The target was an orphan protein from Alteromonadales.

Target sequence: MLVAHYIDAALNVAKNFEQLDNPLLQEYYLRRTHHEIINKMCDPLTHNAIRKQCLHQLHKPLLALKRFYISHNSRAKFLLLEREARILSHEFNPF

Starting binder sequence: MDELLKRFYTREEIKKIKSQSAKQFAVLVEKLESSGGENAEEIIAQIIVLADGIRELAAYLSQ

Folding the sequences together gives this model.
């Protein structure tokens, strides 16, 4: 599926910044990936099939962000993102 | 995307990381040049990703 491929490629970019020990760009690309998926899921103009894929795949960038924030002693930042994603996925559920 | 950088980072933090990233780019180029070719694909992939990151930071700072 196109969404899953995009997410896998985008998370691989963030992984390269992890290998380079560049945490600001690592965080930026992780949050960019998450933000793009959330925006497509919440956009009523996005085709419903794509919105369903975004909801289905949302756990991937969230899990990567969890690992990043826990390893950088910033669990509070992750908990805010997780709560926001849960609220939005409930409010904008395409099913 | 500009909103993500603006929201979470100061302009000075972005300048610092851009400078650090440019230094990393130079190190990767030297590593590629001294390599016997065995790791070239990995090094090139890192160069491409890093160049894209530097481009994003520079575009933000030019505003």
């Amino acid at each position: 599926m196109l969404v899953a491929h995009y997410i896998d490629a985008a998370l691989n970019v963030a992984k390269n910044f992890e290998q380079l020990d560049n945490p600001l760009l690592q965080e930026y690309y992780l949050r960019r990936t998450h933000h793009e998926i959330i925006n497509k899921m919440c956009d009523p103009l996005t085709h419903n099939a794509i919105r369903k894929q975004c909801l289905h795949q949302l756990h991937k960038p969230l899990l990567a962000l969890k690992r990043f924030y826990i390893s950088h002693n910033s669990r509070a930042k992750f908990l805010l993102l997780e709560r926001e994603a849960r609220i939005l996925s409930h409010e904008f559920n395409p099913f | 995307m500009d909103e993500l950088l603006k929201r979470f980072y100061t302009r000075e933090e972005i300048k610092k990381i851009k400078s650090q990233s440019a230094k990393q780019f130079a190190v990767l180029v030297e590593k590629l040049e001294s390599s016997g070719g065995e790791n070239a694909e990995e090094i090139i992939a890192q160069i491409i990703v890093l160049a894209d990151g530097i481009r994003e930071l520079a575009a933000y700072l030019s505003q």

All structures and binding outcomes described here are computational predictions, and none has been measured.

## Design 1

When I17Q and S21N were introduced into the starting binder's second helix, the predicted complex was weaker. Both new amides hydrogen-bonded to target N22, while binder Q24 lost its bond to that residue. Binder Q17 still lay against target L24, a nonpolar partner that may have suited isoleucine better, although neither mutation was tested alone.

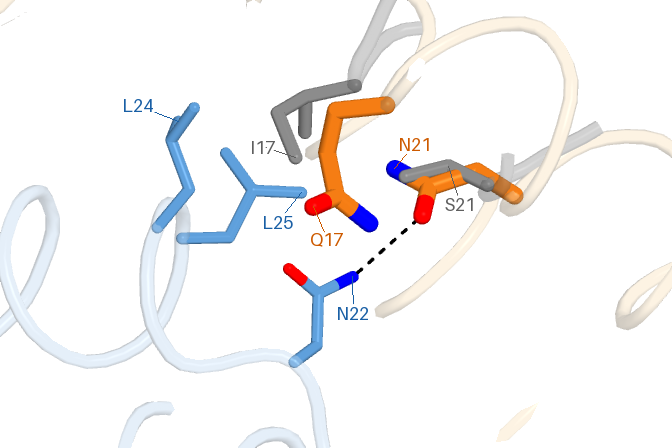
I17Q and S21N near target N22, L24 and L25, with old side chains gray, new ones orange and target residues blue. Each close-up shows one of several predicted models, with close polar atoms joined by dashes; the discussion ignores those that don't recur across predictions.

## Design 2

I17Y with L50F probably lowered predicted affinity relative to the starting binder, still the current lead. Binder Y17 reached beyond target L24 to L25 and Y28, and position 50, in the third helix, exchanged target L20 for F17 and Y29. The binder shifted, perhaps to accommodate the rings, and its Y9 lost a hydrogen bond to target E27.

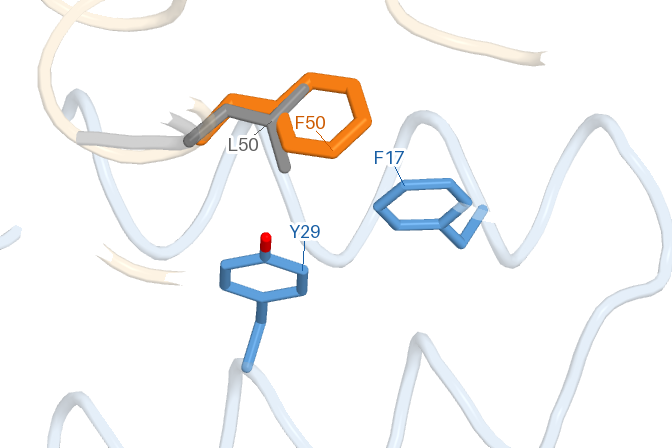
L50F beside target F17 and Y29, with the old binder overlaid on the new pose.

## Design 3

The computed effect of I17L with E56D was to weaken binding greatly. Binder E56 had formed a hydrogen bond with target Y28 and a salt bridge with target R32. Aspartate keeps the charge but may have lacked the reach; no reliable pose emerged to test that explanation.

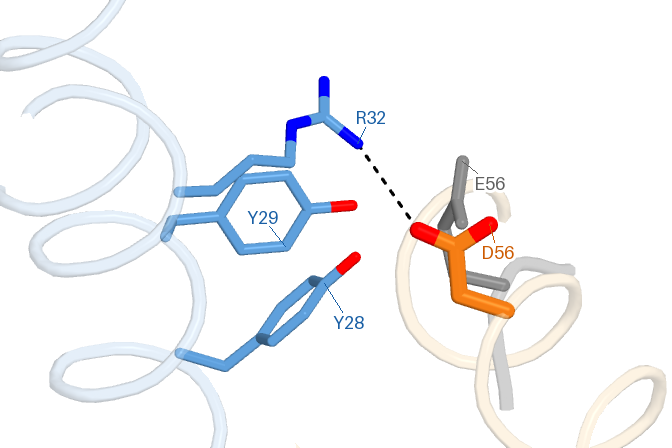
E56D with target Y28, Y29 and R32.

## Design 4

Owing to G53A, in the third helix, the modelled interaction was undermined. The glycine backbone had hydrogen-bonded to target Y29, whereas alanine pressed against target F17, L25 and Y29 without that bond. Binder V49 and L50 lost target V13 and L20, respectively, suggesting that even a methyl group hindered close approach.

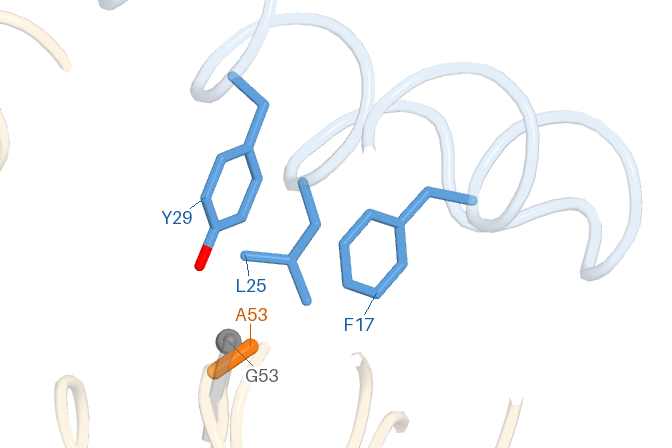
G53A among target F17, L25 and Y29.

## Design 5

The I17L mutation alone compromised predicted affinity. Leucine retained contact with target L24 and added L25, so the contacts did not explain the decline. Isoleucine's branching may have fitted this particular pose better.

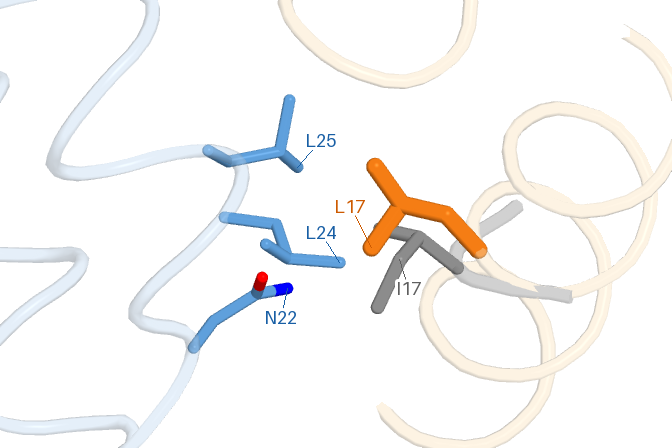
I17L near target N22, L24 and L25.

## Design 6

When I44L and G53A were introduced together, the modelled complex was weaker. Binder position 44 had no stable target contact before or after. Alanine again replaced the backbone hydrogen bond to target Y29 with nonpolar contacts, consistent with the crowding inferred for G53A alone.

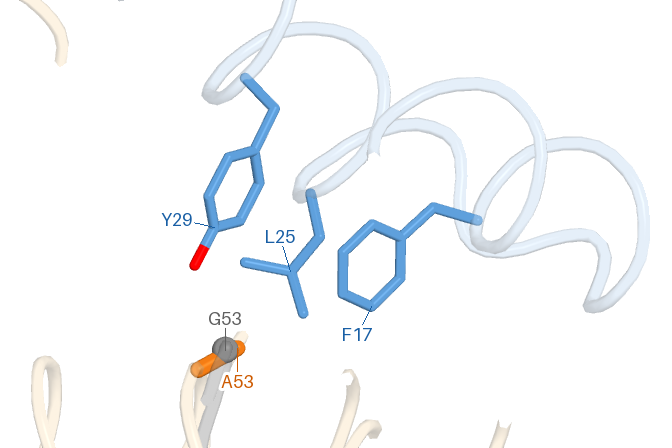
G53A beside target F17, L25 and Y29.

## Design 7

K16E probably made no real difference to predicted affinity. Neither lysine nor glutamate at this second-helix position engaged the target consistently, which may explain why reversing the charge was tolerated. The mutation was not retained.

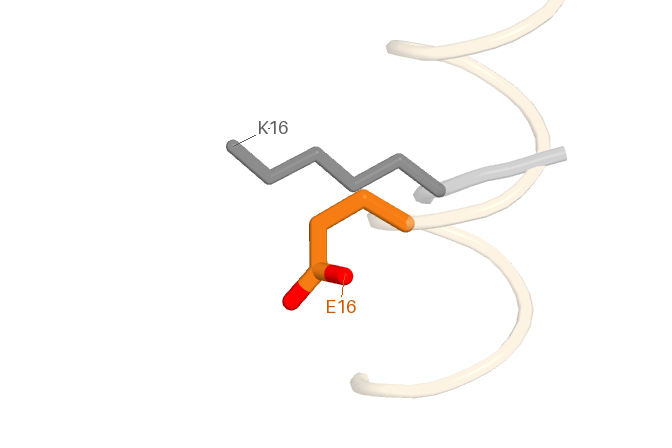
K16E, with no target residue close enough to draw.

## Design 8

E42T with L57I, both in the third helix, left computed binding essentially as it was, and neither was kept. Binder E42 had only grazed target Q19, so threonine had little to lose. Isoleucine at position 57 preserved leucine's hydrophobic contact with target L25.

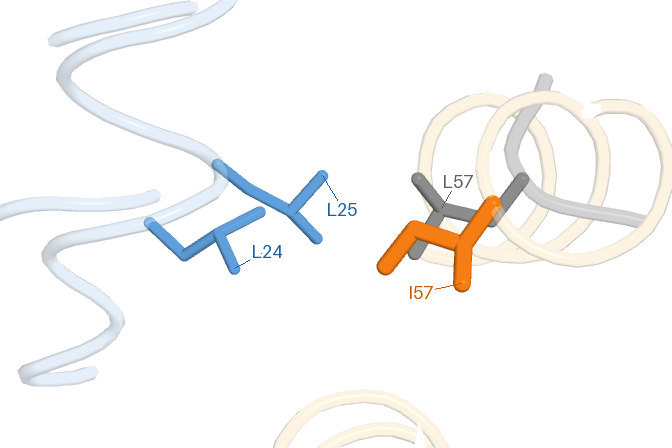
L57I near target L24 and L25.

## Design 9

With V49L and E56Q, the predicted interaction was undermined. Binder position 49 kept target V13 and N16 but lost F17, despite its larger side chain. Binder Q56 hydrogen-bonded to target Y28 and Y29 but, being neutral, gave up the salt bridge to R32. Either loss could have contributed.

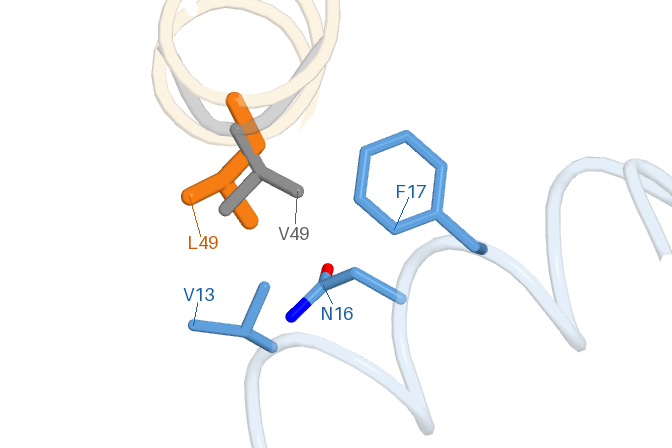
V49L with target V13, N16 and F17.

## Design 10

The Y9F and I17L mutations severely compromised predicted affinity. In the loop after the binder's first helix, F9 still touched target L24 but lacked the hydroxyl for bonding to target E27. Binder L17 again met target L24 and L25. The decline exceeded that for I17L alone, suggesting that the hydrogen bond mattered in this pose.

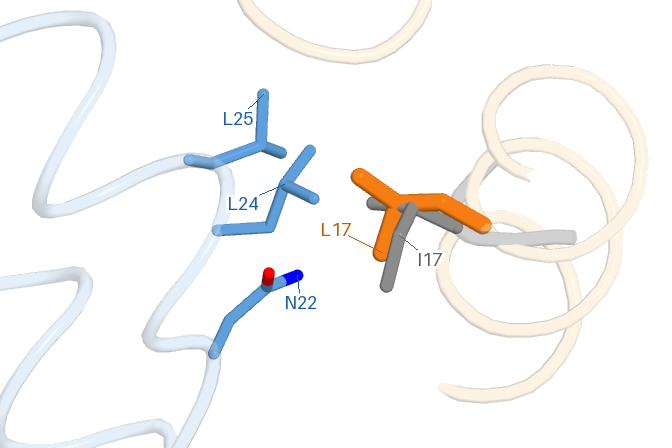
I17L alongside target N22, L24 and L25.

## Design 11

When M1Q was introduced at the binder's N-terminus, the predicted complex was much tighter, and this design became the current lead. Methionine had rested against target R32 and E36, whereas glutamine only brushed target D43. The binder repositioned, bringing its F8 against target Y28, R32 and H35. The gain therefore seemed to arise from the new pose more than from glutamine's own contacts.

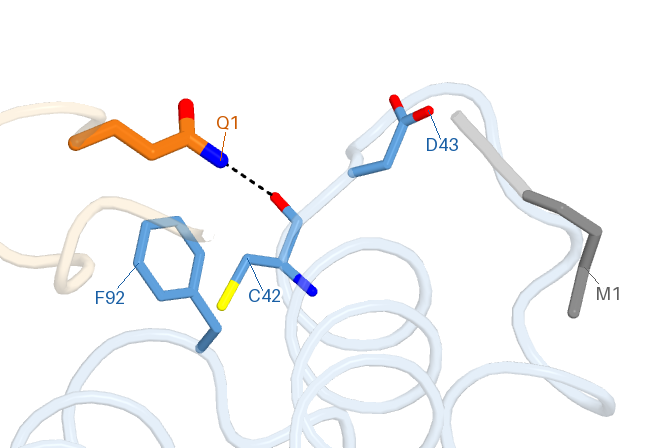
M1Q with target C42, D43 and F92, the old binder overlaid on the new pose.

## Design 12

L4F with Q46M probably raised predicted affinity, and both were carried forward. As the pose changed again, first-helix position 4 moved from target L88 to Y28, R31, R32 and H35, largely taking over the surface that binder F8 had occupied. Third-helix position 46 moved from target L20 to V13, N16 and F17. A phenyl ring can stack against aromatic and arginine side chains, and methionine suits a mostly nonpolar patch, so either mutation may have helped.

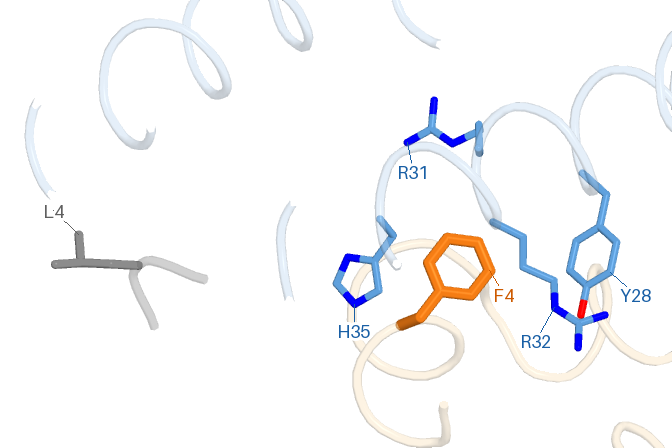
L4F among target Y28, R31, R32 and H35, the old binder overlaid on the new pose.

## Design 13

Y9F with Q24Y left modelled binding about the same, and the pair was not kept. In the current lead, binder Y9 touched target Y28 and no longer bonded to E27, which may have made its hydroxyl dispensable; F9 contacted target L24, E27 and Y28. Binder position 24 traded a hydrogen bond to target N22 for one to N16 and stayed against F17.

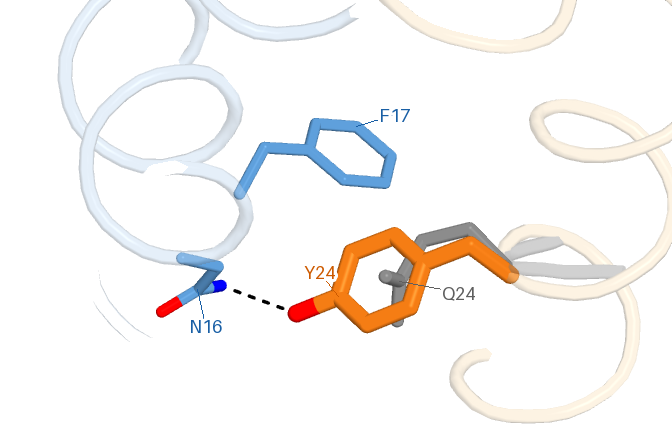
Q24Y beside target N16 and F17, the old binder overlaid on the new pose.

## Design 14

With I17L in the current lead, the predicted interaction was undisturbed, and isoleucine was retained. Both isomers contacted target L24 and Y28. The earlier penalty for leucine thus appeared to depend on the pose.

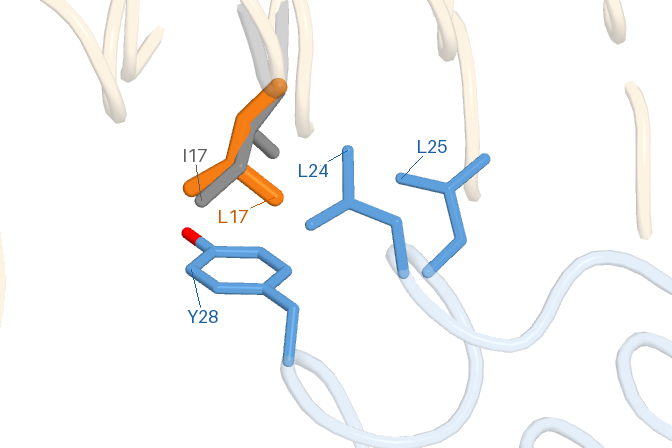
I17L near target L24, L25 and Y28.

## Design 15

The Q1M reversion severely compromised predicted affinity. Glutamine had only skimmed target R32 and E36, while methionine settled against target Y28. The binder shifted, and its F4 lost target R32 and H35. Together with design 11, this suggested that methionine here drew the first helix into a less favorable arrangement.

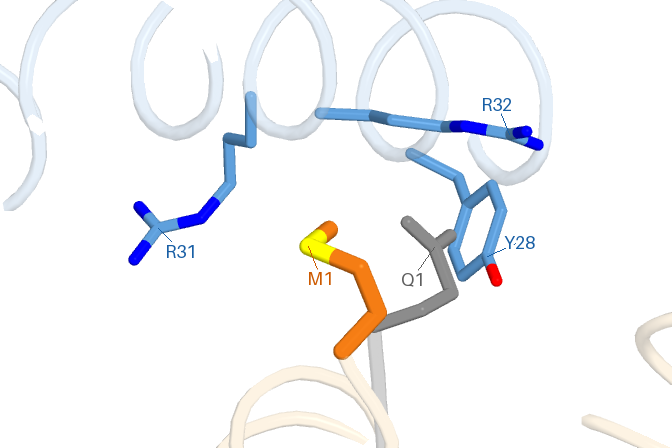
Q1M with target Y28, R31 and R32, the old binder overlaid on the new pose.

## Design 16

When E56G was introduced, the predicted complex was about as tight as before, and glutamate was kept. The salt bridge to target R32 disappeared, but in the shifted pose binder Y9 and I17 gained target L24 and L25, respectively. These nonpolar contacts may have compensated.

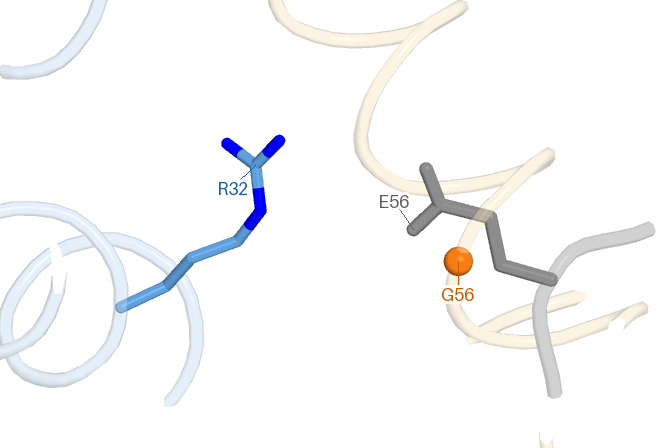
E56G with target R32.

## Design 17

F8N with K16E probably increased predicted affinity, and both were adopted. Binder F8 had made only glancing contact with target R31 and H35, whereas N8 hydrogen-bonded to R31, whose guanidinium group is a good donor for an amide oxygen. Binder position 16 lay against target L24 before and after. The new bond was a plausible source of the gain, but K16E had been tested alone only in the starting pose, so its contribution remained unresolved.

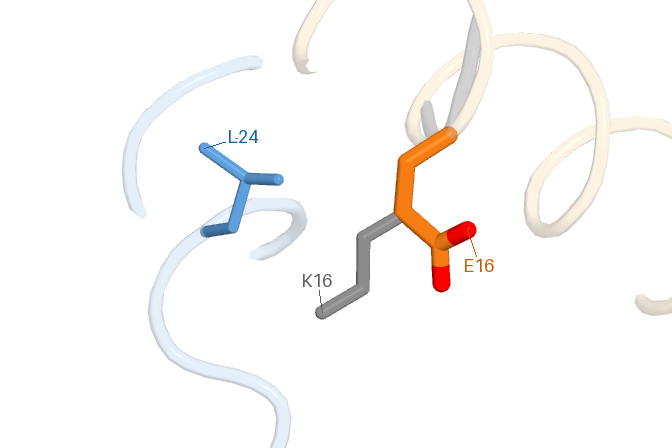
K16E beside target L24, the old binder overlaid on the new pose.

## What the predictions favored

Design 17 was the best overall. It carried M1Q, L4F, F8N, K16E and Q46M, had a confidently modelled interface, and was predicted to bind far better than the starting binder.

Final sequence: QDEFLKRNYTREEIKEIKSQSAKQFAVLVEKLESSGGENAEEIIAMIIVLADGIRELAAYLSQ

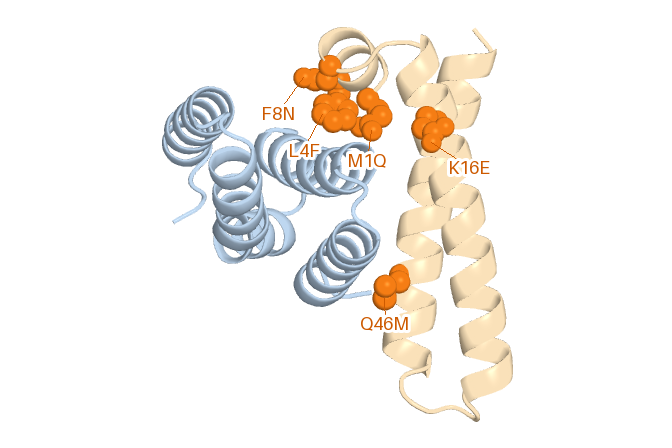
The final complex, with the target pale blue, the binder pale orange and side chains that differ from the start as orange spheres.

The predictions favored nonpolar coverage of the target's helices, supported by polar bonds. Aromatic binder F4 covered target Y28, R31, R32 and H35, while binder Y9 and I17 enclosed target L24 and Y28. Hydrophobic binder M46, V49 and L50 gathered around target V13. Short polar side chains at binder N8, S21 and D52 hydrogen-bonded to target R31, Y29 and Y6, respectively. Binder E56 paired with target R32, although that bridge proved dispensable in design 16.

The clearest preference was for glutamine over methionine at binder position 1, apparently through its effect on the pose. In the starting pose, the predictions also disfavored alanine in place of binder G53, leucine in place of I17 and, probably, removal of the Y9 hydroxyl; the latter two were tolerated after the binder had moved. Added contacts alone did not reliably improve predicted binding, particularly when they came at the expense of existing hydrogen bonds or neighboring packing.